A binder at this site on a phage Holliday junction resolvase has to cope with mixed chemistry: a strand rich in charged side chains runs into a hydrophobic loop, beside a helix bearing both polar and aromatic groups. The structures and binding outcomes here are computed predictions, not measurements, and await experimental testing.

Target sequence: MKKRIEIFYLENDKNLGNPKGSSRPRFSGGGHTYMPAPYVKHKKFVAEQLPDLMIDKPIRLTIEFYFKPSKSWPKHKKESHIGQPHSIKPDIDNLLKTILDAGNNKLWTDDVLISEIRTFKKWDSVARTVLIIEELNNDEQDV

Starting nanobody, numbered sequentially along the chain: QVQLVESGGGLVQPGRSLRLSCAASGYTISKSNLAWYRQAPGKQRELVASILRNGDTVYADSVKGRFTISRDNGKNTVYLQMNSLKPEDTAVYYCNVGYADYWGQGTQVTVSS

Predicted structure:
Amino acid sequence: MKKRIEIFYLENDKNLGNPKGSSRPRFSGGGHTYMPAPYVKHKKFVAEQLPDLMIDKPIRLTIEFYFKPSKSWPKHKKESHIGQPHSIKPDIDNLLKTILDAGNNKLWTDDVLISEIRTFKKWDSVARTVLIIEELNNDEQDV
Amino acid sequence: QVQLVESGGGLVQPGRSLRLSCAASGYTISKSNLAWYRQAPGKQRELVASILRNGDTVYADSVKGRFTISRDNGKNTVYLQMNSLKPEDTAVYYCNVGYADYWGQGTQVTVSS
Repeated sequence: MKKRIEIFYLENDKNLGNPKGSSRPRFSGGGHTYMPAPYVKHKKFVAEQLPDLMIDKPIRLTIEFYFKPSKSWPKHKKESHIGQPHSIKPDIDNLLKTILDAGNNKLWTDDVLISEIRTFKKWDSVARTVLIIEELNNDEQDV
Repeated sequence: QVQLVESGGGLVQPGRSLRLSCAASGYTISKSNLAWYRQAPGKQRELVASILRNGDTVYADSVKGRFTISRDNGKNTVYLQMNSLKPEDTAVYYCNVGYADYWGQGTQVTVSS
């Protein structure tokens, strides 16, 4: 079984306008940790777009990150980046972490089930994240 | 059994309007993001507009201010109002339920003088 999910972003909010990487937890003293509010808001926004699939089988996950150029860029700079690799912050491992965290107990029962990952990040005219989830079975693993 | 049926396409002159509809059956559209895509001959399918589960909307830059996506959860139908049509809007338009690979057959829109 193969599922395709699109996560869209809102250009009018700097924390919701593009894919966002996971932040480091912050330490408040007294034995407490917390996540920065912009990350918490972003992760919630992503999770709210995800279906409750609760896949409990091994999966292959493809994640495509599409970034929209900044509104402040000149038009020619925006256009020249469309379709090109995205090679600035956020780092792709931090982007991946956000998706794995948002998908836990929603797309899959536990991210330990993810046995294969393919991912890239690119510039595009519309900011979005595309997830392609494929359940693995014995026929594909048989050999 | 999920089915998506697009309608409302046609041949129109530049500057005119069309309203596309996508009727869903076997699926409750309020449970997912909904999108309109289009594909011109020899080109890849591209996003036109999306309406998110929470009601927020997203548009490709090429259609902002001209196209409006909406939904009627009671009729289980998603719409695309296309105003000020241009020849570059010529394509087959597909609706999509955002978290599953459910696609309609598409409806042709041709904008030509």

The first step combined N54I, G98W and Y99D. Binder N54 grazed target F45, G98 made a backbone hydrogen bond with target E6, and Y99 lay against target I5, P51 and L53. The variant was expected to be a much weaker binder than the starting design, the initial reference. No reliable pose emerged; crowding at the strand or lost hydrophobic contact could have been responsible.

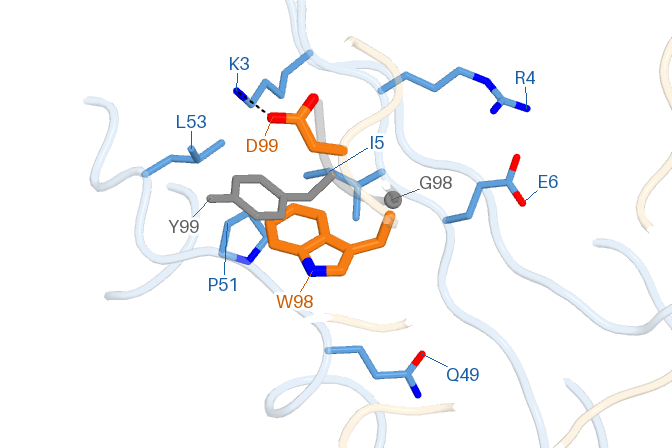
G98W and Y99D near target I5, E6 and P51, with old side chains gray, new ones orange and target residues blue. Here and below, any dashes link polar atoms that lie close in one sampled model; the description keeps to bonds found in a majority of the models.

G98R, Y99F and A100Q altered the same CDR3 stretch, including an alanine that brushed target R4. Binding was predicted to weaken sharply, and the pose was uncertain. Both variants so far had enlarged G98, which may have obstructed backbone pairing, though neither isolated it.

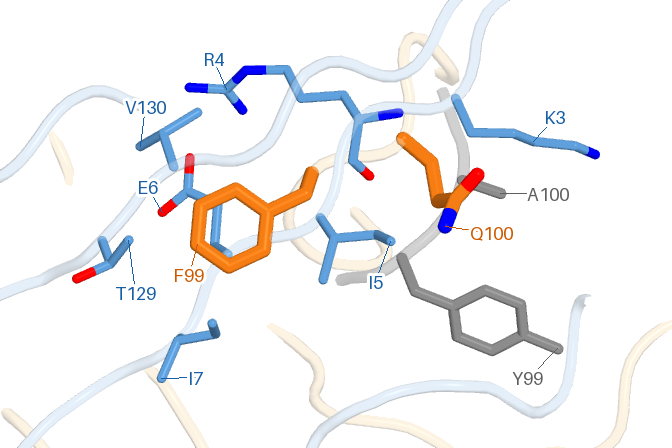
Y99F and A100Q, overlaid on the reference pose, near target R4, I5 and E6.

Next came L52F, R53H and Y99F. Binder L52 rested on target F8 and F45, while R53 hydrogen-bonded to the backbone of target E48 and L50, near the like-charged K106. This design was far inferior by the score and could not be placed confidently. A third ring may have fitted poorly beside the target's two phenylalanines.

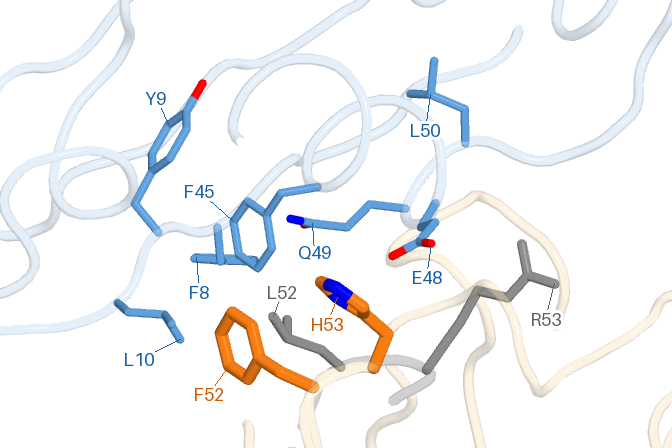
L52F and R53H near target F8, F45 and E48.

R53V alone removed the arginine that reached those backbone groups. Predicted binding was essentially unchanged, and the reference was kept. Valine made no lasting contact, so the hydrogen bonds seemed dispensable, perhaps because repulsion from target K106 had offset them.

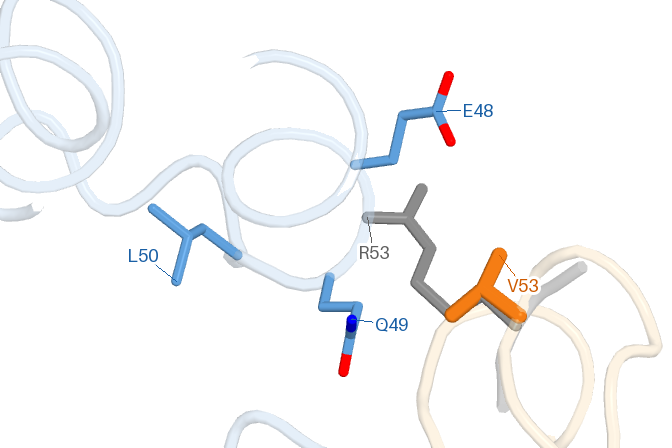
R53V beside target E48, Q49 and L50.

R53L and Y99P changed that arginine together with the tyrosine on target I5 and P51. The pair was predicted to impair binding severely, leaving no dependable pose. Since valine had been tolerated at 53, proline was the likelier cause: it lacks a backbone NH and suits strand pairing poorly.

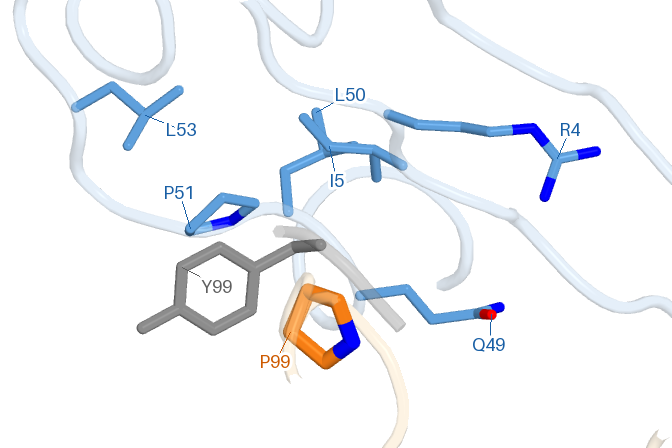
Y99P near target R4, I5 and P51.

Y99S shortened the side chain covering target I5, P51 and L53. A weaker binder was expected. The pose was unresolved, but serine was presumably too short to cover that patch.

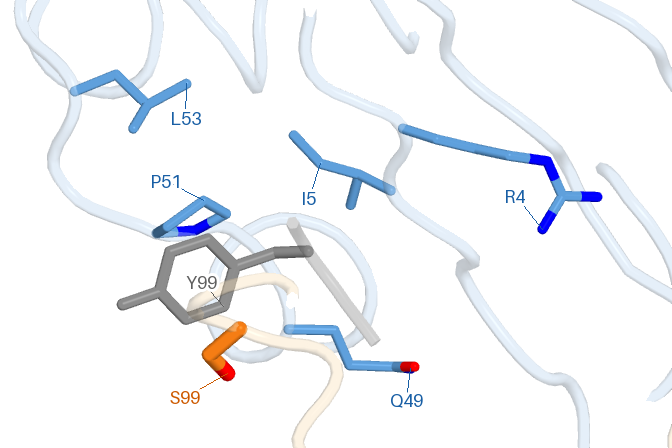
Y99S near target I5, P51 and L53.

Y99G removed the same side chain altogether and was predicted to weaken binding greatly. Again there was no trustworthy pose; added backbone flexibility may have compounded the lost contact.

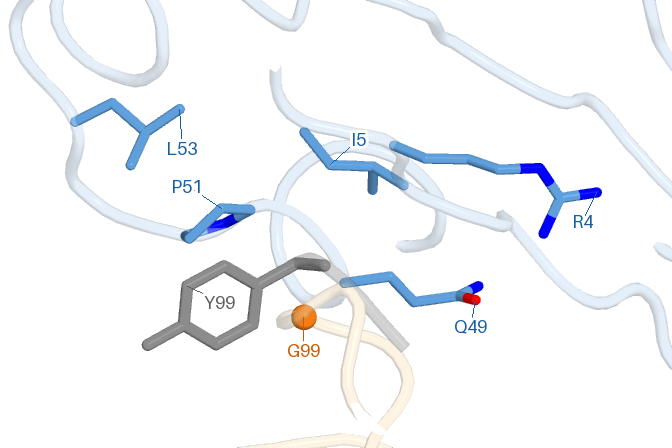
Y99G beside target I5, P51 and L53.

L52S, R53N and Y99G together replaced residues touching the target's phenylalanines, helix end and I5 patch. By the score the result was far inferior, with no settled placement. Y99G alone had done as much, so little could be inferred about the others.

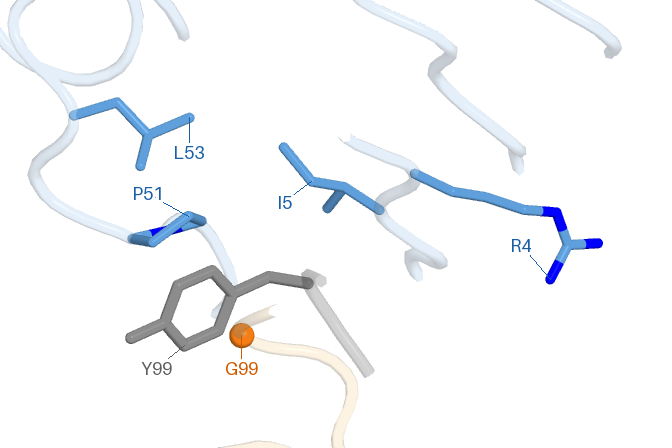
Y99G, overlaid on the reference pose, near target I5, P51 and L53.

L52W and T57S changed the leucine on target F8 and F45 and a threonine that skimmed target L10. The expectation was a much weaker binder. No convincing pose was found, though tryptophan may, like phenylalanine, have been too bulky at 52.

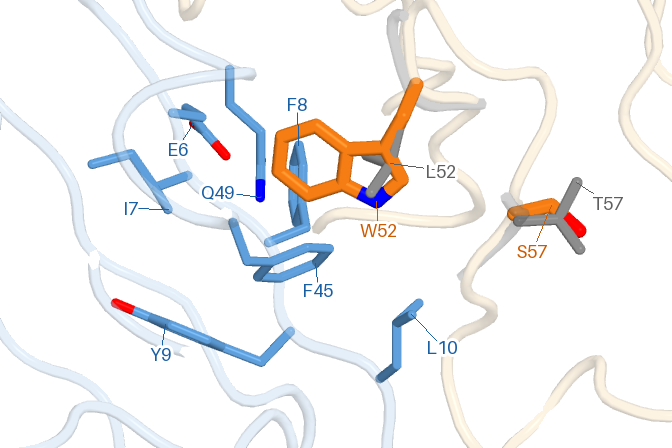
L52W and T57S, overlaid on the reference pose, near target F8, L10 and F45.

The following step joined L52I, D56K and A100F, at positions touching target F8 and F45, L10 and, lightly, R4, respectively. It was about level by the score and was not retained. I52 met target F8 and Q49, K56 stayed on L10, and F100 hardly reached R4. Binder N33 also gained contact with F8, and Y99 a backbone hydrogen bond with R4; the contacts did not explain why these brought no net benefit.

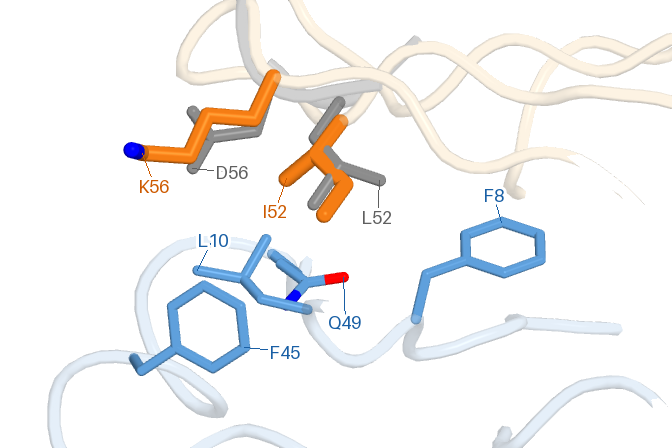
L52I and D56K near target F8, L10 and Q49.

N33S shortened a CDR1 residue that hydrogen-bonded to target Q49 and the backbone of E6. This replacement was predicted to impair binding. The pose was uncertain, but serine probably could not span both partners.

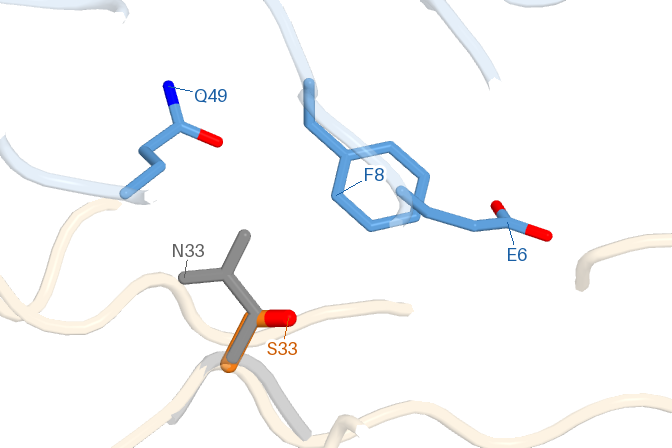
N33S, overlaid on the reference pose, near target E6, F8 and Q49.

N33D changed the same bridging residue, accompanied by Y102F at a position with no persistent contact. Predicted binding weakened drastically, without a reliable pose. Aspartate lacks asparagine's side-chain hydrogen-bond donor and would bring negative charge near target E6, making it the likelier cause.

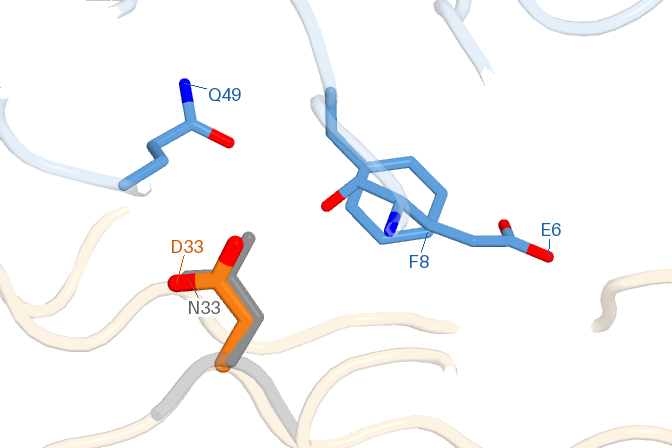
N33D, overlaid on the reference pose, near target E6, F8 and Q49.

L52I was then paired with A100E, changing the leucine on target F8 and F45 and the alanine near R4. The design was expected to be a stronger binder and became the reference. I52 contacted target F8, F45 and Q49, and E100 formed a salt bridge with K3. Binder N33 again reached F8, while Y99 hydrogen-bonded to the backbone of R4 and Q49. Because L52I had also appeared in a neutral variant, the salt bridge was a plausible, though unisolated, source of the gain.

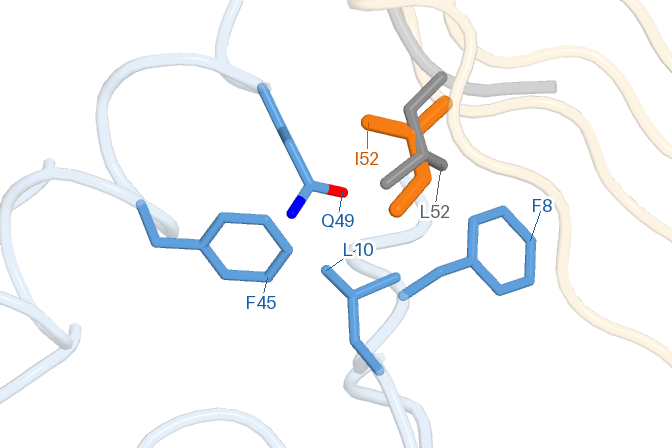
L52I among target F8, F45 and Q49.

I29V, Y99V and D101P followed. Binder I29 had no steady partner, Y99 lay on target I5 and P51 with its two hydrogen bonds, and D101 paired with target K2 and touched R4. The combination was inferior by the score and was set aside. V99 touched target K3 and P51 but lost I5 and both hydrogen bonds, and P101 only grazed K2. Either loss could have mattered.

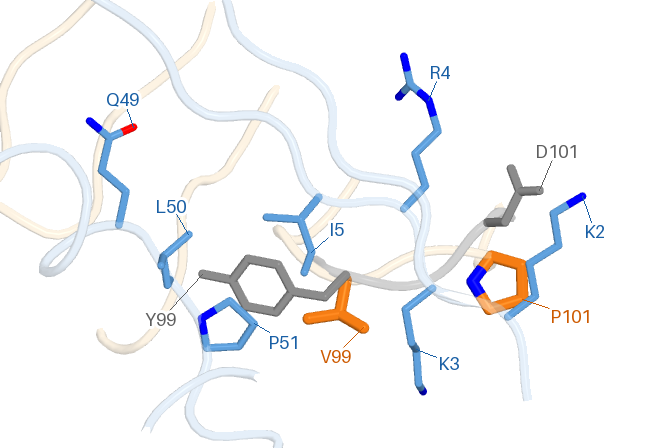
Y99V and D101P near target K2, R4, I5 and P51.

N96T replaced a CDR3 residue in marginal contact with target R4 and E6. It was predicted to strengthen binding and was carried forward. The threonine hydrogen-bonded to E6, which apparently outweighed the loss of binder Y99's bond to target Q49. Its β-branched shape may also have steadied the binder's own strand.

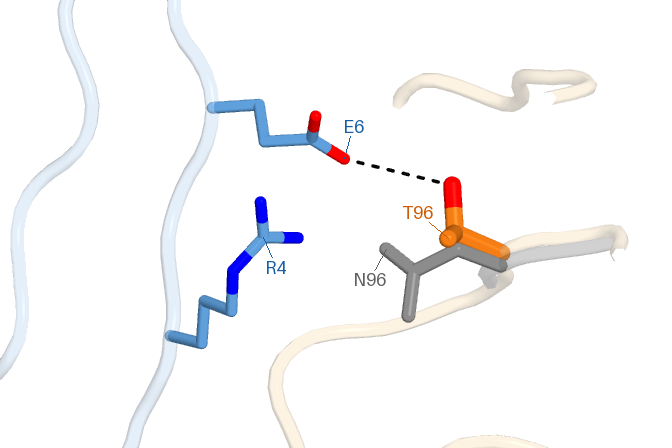
N96T beside target R4 and E6.

S50P, D56E and D101P altered residues lying on target F8, on L10, and on K2 and R4, respectively. Together they were predicted to improve binding, giving a new reference. P50 remained on F8, E56 on L10 and P101 on K2, without the salt bridge. Binder A35, V58 and Y99 gained contact with target F8, E11 and K3, respectively, while I52 lost a contact with L10. A closer overall fit seemed likely, but no single replacement could be credited.

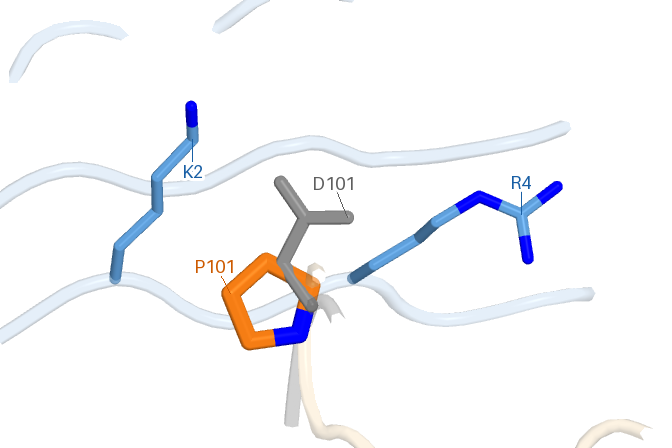
D101P beside target K2 and R4.

T96N and P101D restored the original residues at positions bonding to target E6 and resting on K2. A far weaker binder was expected, so the reference stood. N96 hardly touched E6, D101 lay on R4 without recovering its salt bridge, and the new contacts of binder A35, V58 and Y99 disappeared. This agreed with the earlier benefit of threonine and suggested that proline helped too.

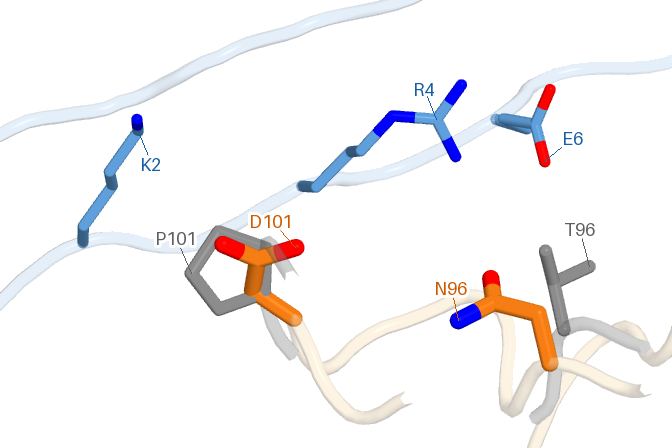
P101D and T96N near target K2, R4 and E6.

Y99E and E100Q replaced the tyrosine on target K3, I5 and P51 and the glutamate paired with K3. Predicted binding barely moved, and neither was adopted. E99 lost I5 but kept K3, P51 and the backbone bond to R4, while Q100 gave up the salt bridge. Binder T96 and P101 added contacts with target E6 and K3, respectively. Glutamate's length and its charge near K3 may have compensated, so a ring at 99 was not essential in this background.

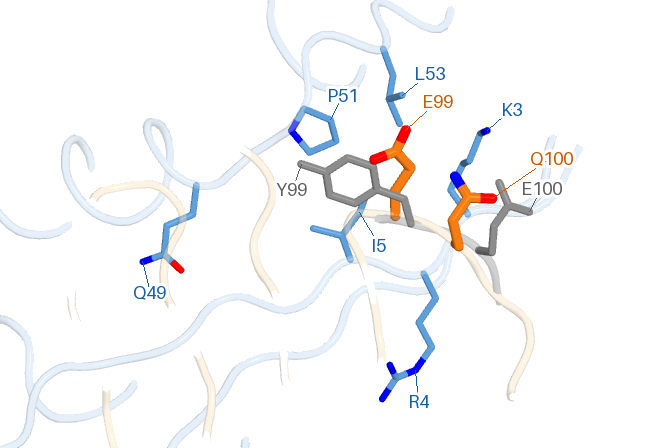
Y99E and E100Q near target K3, R4, I5 and P51.

The best design carried S50P, L52I, D56E, N96T, A100E and D101P. It had a confidently modelled interface and was expected to be a much stronger binder than the start.

Final sequence: QVQLVESGGGLVQPGRSLRLSCAASGYTISKSNLAWYRQAPGKQRELVAPIIRNGETVYADSVKGRFTISRDNGKNTVYLQMNSLKPEDTAVYYCTVGYEPYWGQGTQVTVSS

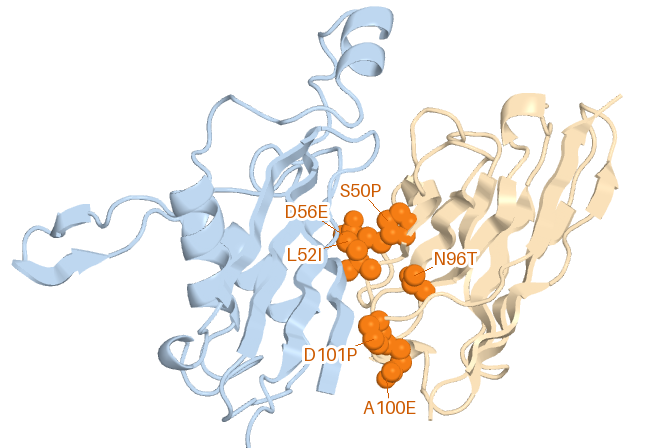
The final complex, with the target pale blue, the binder pale orange and the changed side chains as orange spheres.

Overall, the predictions favored a CDR3 lying along the target's K2–E6 strand. That meant threonine at binder 96 to bond with target E6, glycine retained at 98, and a long side chain at 99 that reached target P51 and preserved backbone pairing with R4. Glutamate at 100 and proline at 101 suited target K3 and K2, though neither was tested alone. Binder N33 bridged the target's E6 backbone and Q49, and compact hydrophobic residues at binder 35, 47, 50 and 52 surrounded target F8. Unvaried framework residues added to this, with binder Y37 bonding to target R4 and E6, and D61 and K64 pairing with K68 and E11. Binder positions 53 and 56 appeared more permissive. The predictions disfavored serine or glycine at 99 and serine at 33 and, on the evidence of combined replacements only, proline at 99, aspartate at 33, bulk at 98 and aromatic rings at 52.